Interviewer: Which surface of the target, ubiquitin from Sulfolobaceae, does this antibody Fv cover?

Designer: Mostly a face of beta strands and the adjoining loops, where hydrophobic side chains lie among a few charged ones. Every structure and binding outcome here is a computed prediction, not a measurement.

Interviewer: The target sequence is: MVKVILRGPLSNTFGQSIFLINDDNLISVLKNFDKFGLIIDQGKVKPGYIVLVNGKDSRLLDTVTLGDSDVVEIIPINHGG

The starting antibody is: VH: QVQLQQSGPRLVRPSQTLSLTCAISGDSVSSTGYAWSWIRQSPSRGLEWLGRTYYYLQWFNEYAVSVKSRITVNPDTSRNQFTLQLNSVTPEDTALYYCARGGGYYPSEDFDYWGQGTLVTVSS VL: QSALTQPASVSGSPGQSITISCTGTSSEIGSLFDVTWYQQHPDKAPKVLLYYVDKRASGVSSRFSGSKSGNTASLTISGLQAEDQADYHCSSDSLNDLFVFGGGTKLTVL

Structure prediction before any mutation:
């Protein structure tokens, strides 16, 4: 299970702050709860979001397998403005 | 060394707004990586986290479900402090209120610095 | 609110080991890997002992250790000392709230 934490106002948008997702690929994990494509479009994170994997910006990481000890955080930036 | 100094009234009437202030020294309320929380403690309910404010490229708030309709936590960068406003209080809001510092995002150590506590009584 | 269940009190003699449990309900428990334990002496604010189940905060004795199994986290204090007499609180995240606390446990050292 990968732990996904929705920061700031995103918890209101998705109805809860934390999702436990049984998947090992970052984009698949995000797609699991992103029913309306608010965060993911065409296999990529949309502008206006920062995705951290264990506190590190996902854009700076190589592809990694996610697991039970991994934490994904989603931070909306300048999006609701 | 980080220190948190609380201030605010100790008696509040029912239906009024409870307002508390937490002044920060040794750190900045806008420091990336830290979040600034209000936590209360009562004999009947123990410790309760109420909400927090933090800065990560912009300001965010996160609130406990039980109070989210009544609470506001605001930073004040010019005075290096943050505030609690809890609207429409009842005697059930009587508690010892703490401000505290924690981590804003993973990995974090919550809660490493606490204010001195303010006992707030809600009574007519 | 006591989203996490702790025993109201535990006791032990100097030199013994004791364990304090912290149990969530399946509907209110988030992820137990963010479990934090606090020590609170009378008239003082809580102090972090352990975070992320088993990581000791800076300056905390190795006599304090933590573990987790299923929906239950445990704080173990070995070599019990008189100054360990305090209230102990656990916290965790849940699906809906970032921080939920147990009701607290009063430890008496006899």
């Amino acid at each position: 299970m990968v732990k996904v934490i929705l920061r700031g106002p995103l918890s209101n948008t998705f109805g809860q702050s934390i999702f436990l997702i049984n998947d090992d690929n970052l984009i698949s994990v995000l797609k699991n709860f992103d029913k309306f494509g608010l965060i993911i479009d065409q296999g990529k994170v949309k502008p206006g979001y920062i995705v951290l994997v264990n506190g590190k910006d996902s854009r700076l990481l190589d592809t990694v397998t996610l697991g039970d000890s991994d934490v994904v955080e989603i931070i909306p930036i300048n999006h609701g403005g | 060394q980080v220190q948190l100094q609380q201030s605010g009234p100790r008696l509040v009437r029912p239906s009024q707004t409870l307002s508390l202030t937490c002044a920060i020294s040794g750190d900045s309320v806008s420091s990336t990586g830290y979040a600034w929380s209000w936590i209360r403690q009562s004999p009947s309910r123990g410790l309760e986290w109420l909400g927090r404010t933090y800065y990560y490229l912009q300001w965010f708030n996160e609130y406990a479900v039980s109070v989210k309709s009544r609470i506001t936590v605001n930073p004040d960068t010019s005075r290096n402090q943050f505030t609690l406003q809890l609207n429409s209080v009842t005697p059930e809001d009587t508690a010892l209120y703490y401000c505290a510092r924690g981590g804003g995002y993973y990995p974090s150590e919550d809660f490493d610095y606490w204010g001195q506590g303010t006992l707030v009584t809600v009574s007519s | 609110q006591s989203a996490l269940t702790q025993p109201a009190s535990v006791s032990g003699s100097p030199g013994q080991s004791i364990t304090i449990s912290c149990t969530g309900t399946s509907s209110e428990i988030g992820s137990l890997f963010d479990v934090t334990w606090y020590q609170q002496h009378p008239d003082k604010a809580p102090k972090v002992l352990l975070y992320y189940v088993d990581k000791r905060a800076s300056g905390v004795s190795s006599r304090f250790s933590g573990s987790k199994s299923g929906n239950t986290a445990s704080l173990t204090i070995s070599g019990l000392q008189a100054e360990d007499q305090a209230d102990y609180h656990c916290s965790s995240d849940s699906l809906n709230d970032l921080f939920v606390f147990g009701g607290g446990t009063k430890l008496t050292v006899l």

HC and LC mark the antibody's heavy and light chains, and unmarked residues are the target's. Numbering runs sequentially along each chain.

Do HC Y105D and HC Y106L together reduce affinity?

Designer: Yes, predicted affinity falls sharply. In the starting CDR-H3, HC Y105 rests on L52, while HC Y106 lies against N54 and V71 and hydrogen bonds to E73 through its backbone. The variant cannot be placed reliably on the target. Losing two aromatic rings may be costly, but neither replacement can be blamed alone. The start remains the running best.

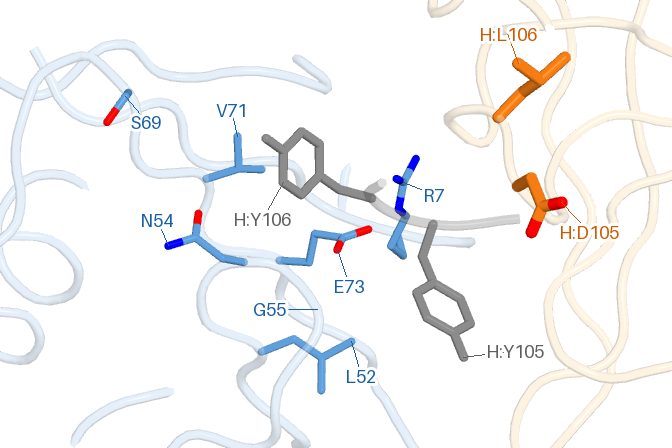
HC Y105D and HC Y106L are overlaid on the earlier pose near L52, N54, V71 and E73, with old side chains gray, new ones orange and target residues blue. Throughout, dashed lines are the polar contacts of just the one model drawn; the discussion ignores those that don't recur across predictions.

Interviewer: Imagine a variant that differs only by LC F33D. How does its affinity compare?

Designer: It is predicted to be lower, so the start stands. This CDR-L1 phenylalanine only grazes K3 and D68, and with aspartate the binding arrangement is uncertain. Such faint contacts do not explain the loss.

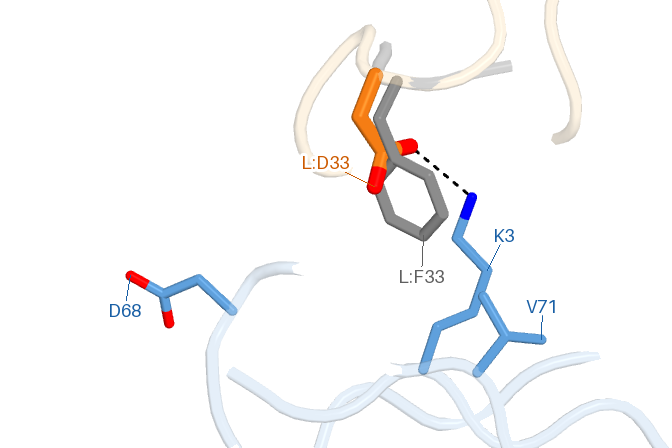
LC F33D is shown with K3, D68 and V71.

Interviewer: What would you expect from LC S31A?

Designer: Expect weaker binding, so serine stays. LC S31, also in CDR-L1, has no consistent target contact, and the alanine variant gives no dependable complex. A hydroxyl is removed, but the contacts leave the cause open.

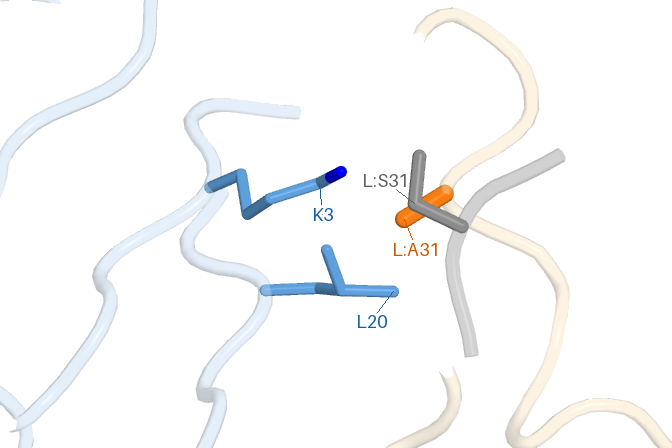
LC S31A is shown with K3 and L20.

Interviewer: Does HC Y105F improve binding?

Designer: Yes, by a large predicted margin, and this becomes the running best. Tyrosine leans on L52, whereas phenylalanine lies against R7, E73 and I75. Elsewhere, the backbone of LC N96 gains a hydrogen bond to S17. Burying a hydroxyl without a partner is costly, so the plain ring may settle more easily against I75 and the carbon stretches of the two charged side chains.

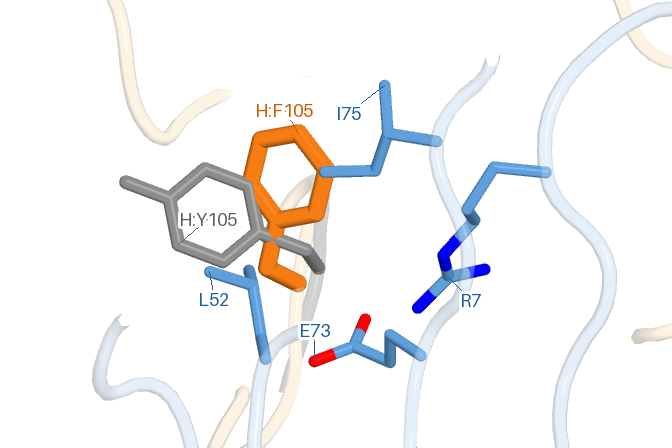
HC Y105F is shown with R7, L52, E73 and I75.

Interviewer: Suppose HC G104T and HC Y106L go in together. What happens?

Designer: Modelled binding decreases, and neither is kept. Threonine preserves the backbone hydrogen bond from HC G104 to R7. Leucine keeps the V71 and E73 contacts and adds a backbone bond with G55, but loses tyrosine's contact with N54. Either that loss or threonine's branched bulk in CDR-H3 could be responsible.

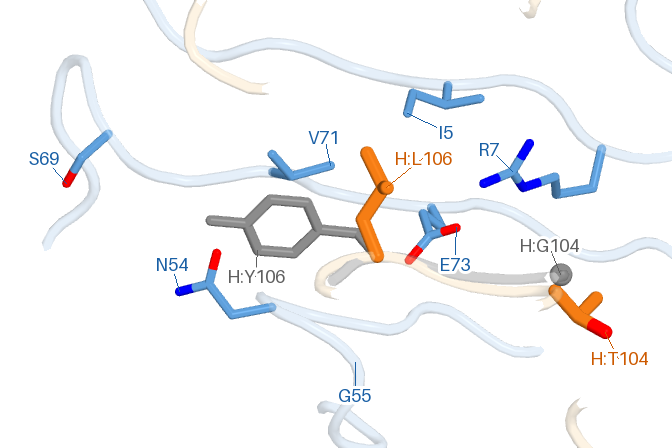
HC G104T and HC Y106L are shown with R7, N54, G55, V71 and E73.

Interviewer: Does LC G30A reduce affinity?

Designer: No, predicted affinity increases, making this the running best. Glycine has no lasting target contact, and alanine just brushes L20. That seems too little to explain the gain, though alanine may also steady CDR-L1 by restricting its backbone.

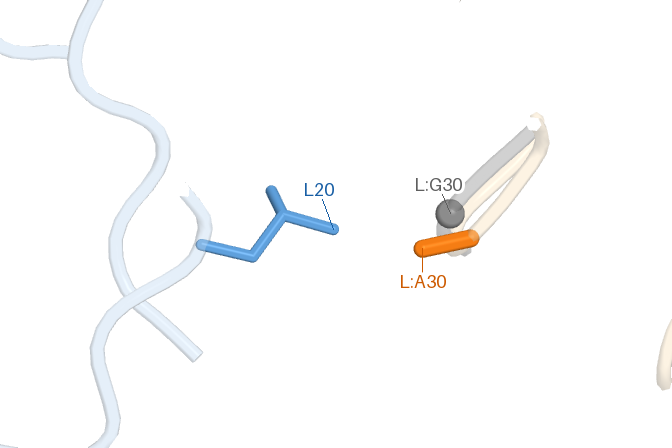
LC G30A is shown with L20.

Interviewer: Picture the running best with only HC F60I changed. How does it compare?

Designer: Computed affinity is comparable, and phenylalanine stays. Its ring, in CDR-H2, covers G8, P9, I75 and P76, while isoleucine only skims G8 and I75. HC Y56 also loses contact with I50, but HC Q58 gains a hydrogen bond to the P76 backbone, which may offset some lost packing.

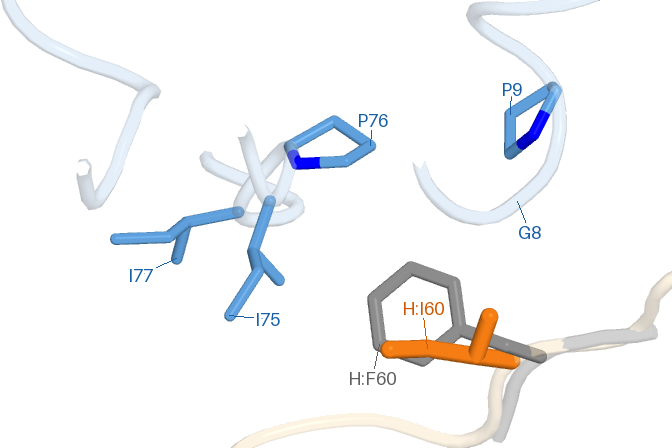
HC F60I is shown with G8, P9, I75 and P76.

Interviewer: What should I expect from HC L57F?

Designer: Expect roughly unchanged binding. This CDR-H2 leucine sits against I77, and phenylalanine reaches I50 and G81 as well. The wider contact brings no clear predicted benefit, so leucine is retained.

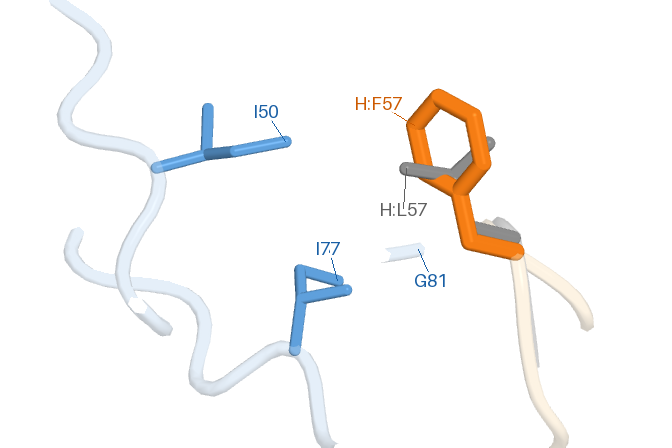
HC L57F is shown with I50, I77 and G81.

Interviewer: Does HC S108D improve binding?

Designer: No, predicted binding worsens, and the replacement is dropped. Neither residue makes steady contact with the target from this CDR-H3 position. However, neighbouring HC E109 gains a salt bridge with R7 while coming close to the similarly charged E73. Extra negative charge in that area may cost more than the bridge returns.

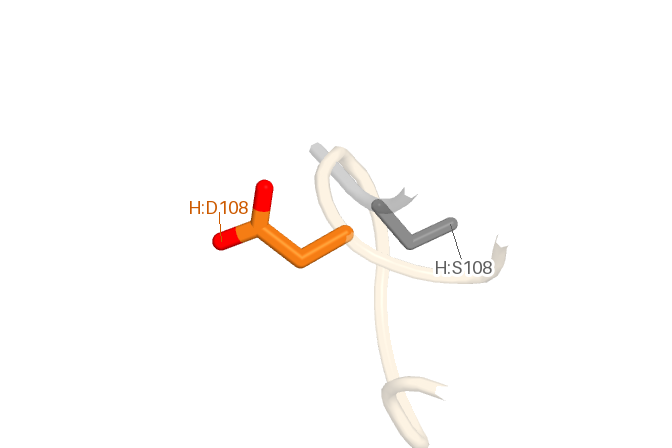
HC S108D is shown, with no target residue near enough to draw.

Interviewer: Say LC S31G is introduced. What happens to binding?

Designer: It stays put in the prediction, as does the running best. Serine has no stable contact here, and glycine merely grazes L20. Since glycine also lacks the hydroxyl, losing that group is a doubtful explanation for the alanine result, although the surrounding design now differs.

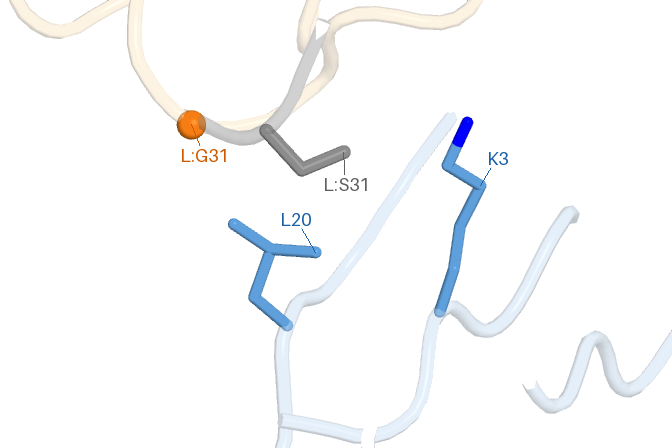
LC S31G is shown with K3 and L20.

Interviewer: Do HC F60W and LC D34Y together reduce affinity?

Designer: Yes, computed affinity drops steeply, and neither carries forward. In the running best, HC F60 covers the patch around P9 and I75, and LC D34 in CDR-L1 forms a salt bridge with K3. The variant has no trustworthy placement. Tryptophan may crowd the patch, and tyrosine cannot supply the charge, but their effects are not separable.

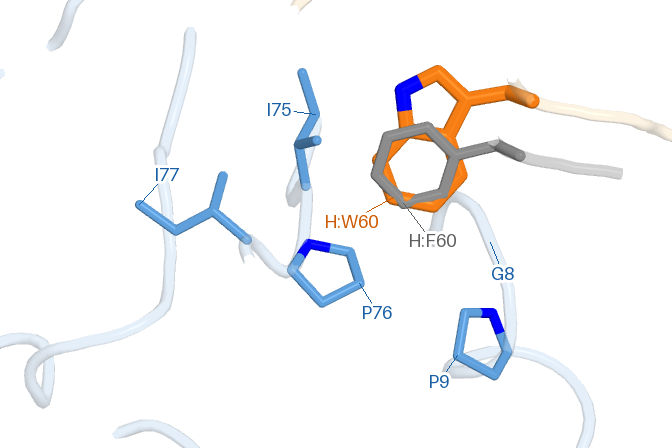
HC F60W is shown with G8, P9, I75, P76 and I77.

Interviewer: Imagine HC Y106Q as the only difference. How does affinity compare?

Designer: It is predicted to be far lower, so tyrosine stays. Glutamine keeps the V71 contact and the backbone bond to E73, presses against E73 and adds a backbone bond with G55. HC E62 even gains a salt bridge with R7. The N54 contact disappears, however, suggesting that these polar additions cannot replace a broad ring lying across N54 and V71.

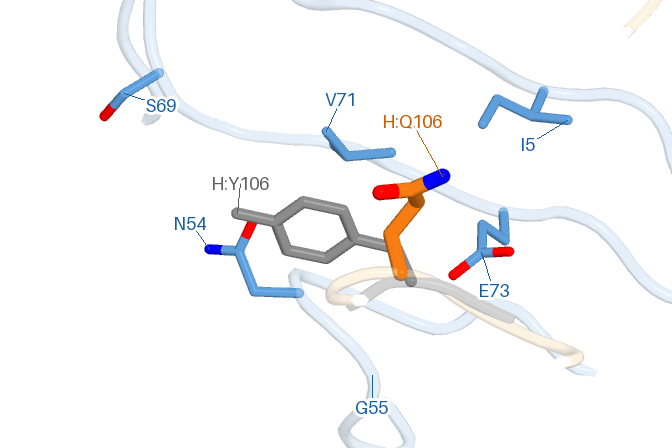
HC Y106Q is shown with N54, G55, V71 and E73.

Interviewer: What would you expect with HC Y106M?

Designer: Expect much weaker binding, leaving the running best unchanged. Methionine holds on to V71 but loses N54 and the backbone bond to E73. The HC L57 contact with I77 and the LC N96 bond to S17 also go. A flexible hydrophobic chain is apparently a poor substitute for tyrosine's flat, rigid shape.

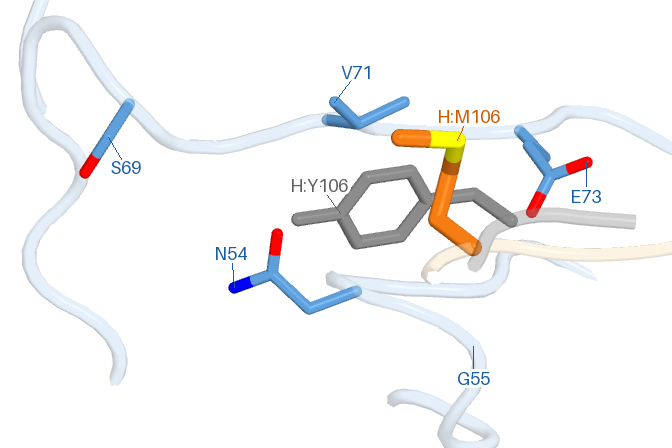
HC Y106M is shown with N54, V71 and E73.

Interviewer: Do HC G104A and LC F33D together improve binding?

Designer: Yes, modelled binding improves, and both enter the running best. HC A104 keeps the backbone bond to R7. LC F33 by now rests against K3 and V71, whereas aspartate only brushes S69. Nearby, LC A30 settles onto I18 and LC S31 hydrogen bonds to K3, while LC D34 loses its salt bridge with K3.

Alanine might stiffen CDR-H3, or the rearranged CDR-L1 contacts might help. LC F33D alone is unfavorable in the starting design, but neither replacement is isolated in this one, so the credit belongs to the pair.

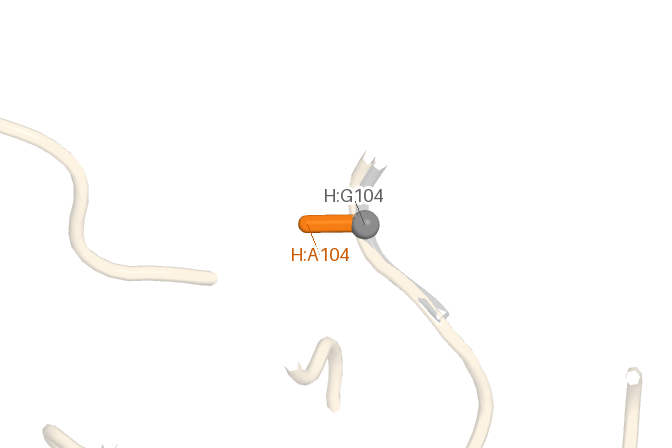
HC G104A is shown, with no target residue close enough to draw.

Interviewer: Suppose LC L98F goes in. What happens?

Designer: Predicted binding holds steady, so leucine stays. From CDR-L3 it lightly touches I5, R7 and S17, while phenylalanine sits more fully against I5, S17 and I18. HC E62 gains a salt bridge with R7, but LC A30 loses I18, so the changes may cancel.

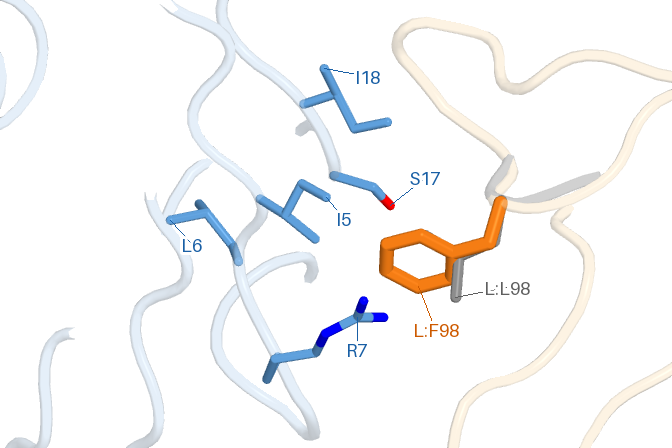
LC L98F is shown with I5, R7, S17 and I18.

Interviewer: Which design ranks best overall?

Designer: The one carrying HC G104A, HC Y105F, LC G30A and LC F33D. It is predicted to bind far better than the start, with a confidently modelled interface. Its sequence is: VH: QVQLQQSGPRLVRPSQTLSLTCAISGDSVSSTGYAWSWIRQSPSRGLEWLGRTYYYLQWFNEYAVSVKSRITVNPDTSRNQFTLQLNSVTPEDTALYYCARGGAFYPSEDFDYWGQGTLVTVSS VL: QSALTQPASVSGSPGQSITISCTGTSSEIASLDDVTWYQQHPDKAPKVLLYYVDKRASGVSSRFSGSKSGNTASLTISGLQAEDQADYHCSSDSLNDLFVFGGGTKLTVL

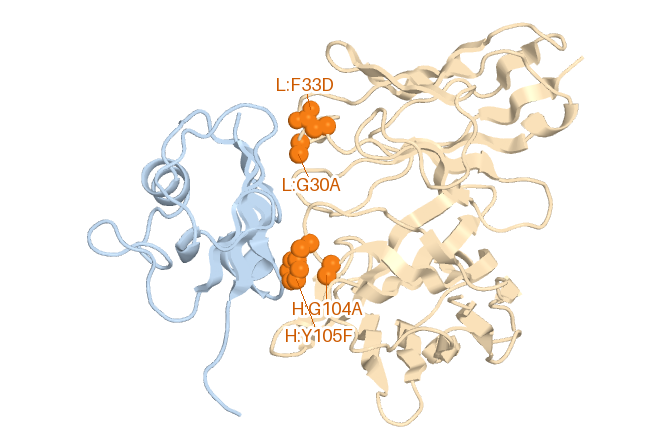
The whole final complex is shown with the target pale blue, the antibody pale orange and the side chains that differ from the start as orange spheres.

Interviewer: So what does this target want from a binder?

Designer: The predictions favor two aromatic rings on the strand face: phenylalanine at HC 105 against R7, L52, E73 and I75, and tyrosine at HC 106 across N54 and V71. HC Y56, HC L57 and HC F60 cover the hydrophobic patch around I75 and I77, where HC 57 and HC 60 each tolerate another nonpolar side chain. LC D93 supplies a negative charge for K3, and LC L95 pairs its backbone with S17 and I18. Alanine is favored at LC 30, and at HC 104 when accompanied by LC D33.

They argue against glutamine or methionine at HC 106, aspartate at HC 108, and combining HC F60W with LC D34Y. Alanine at LC 31 is also disfavored, at least in the starting design. Larger rings at HC 57 or LC 98 add contact without a clear predicted gain.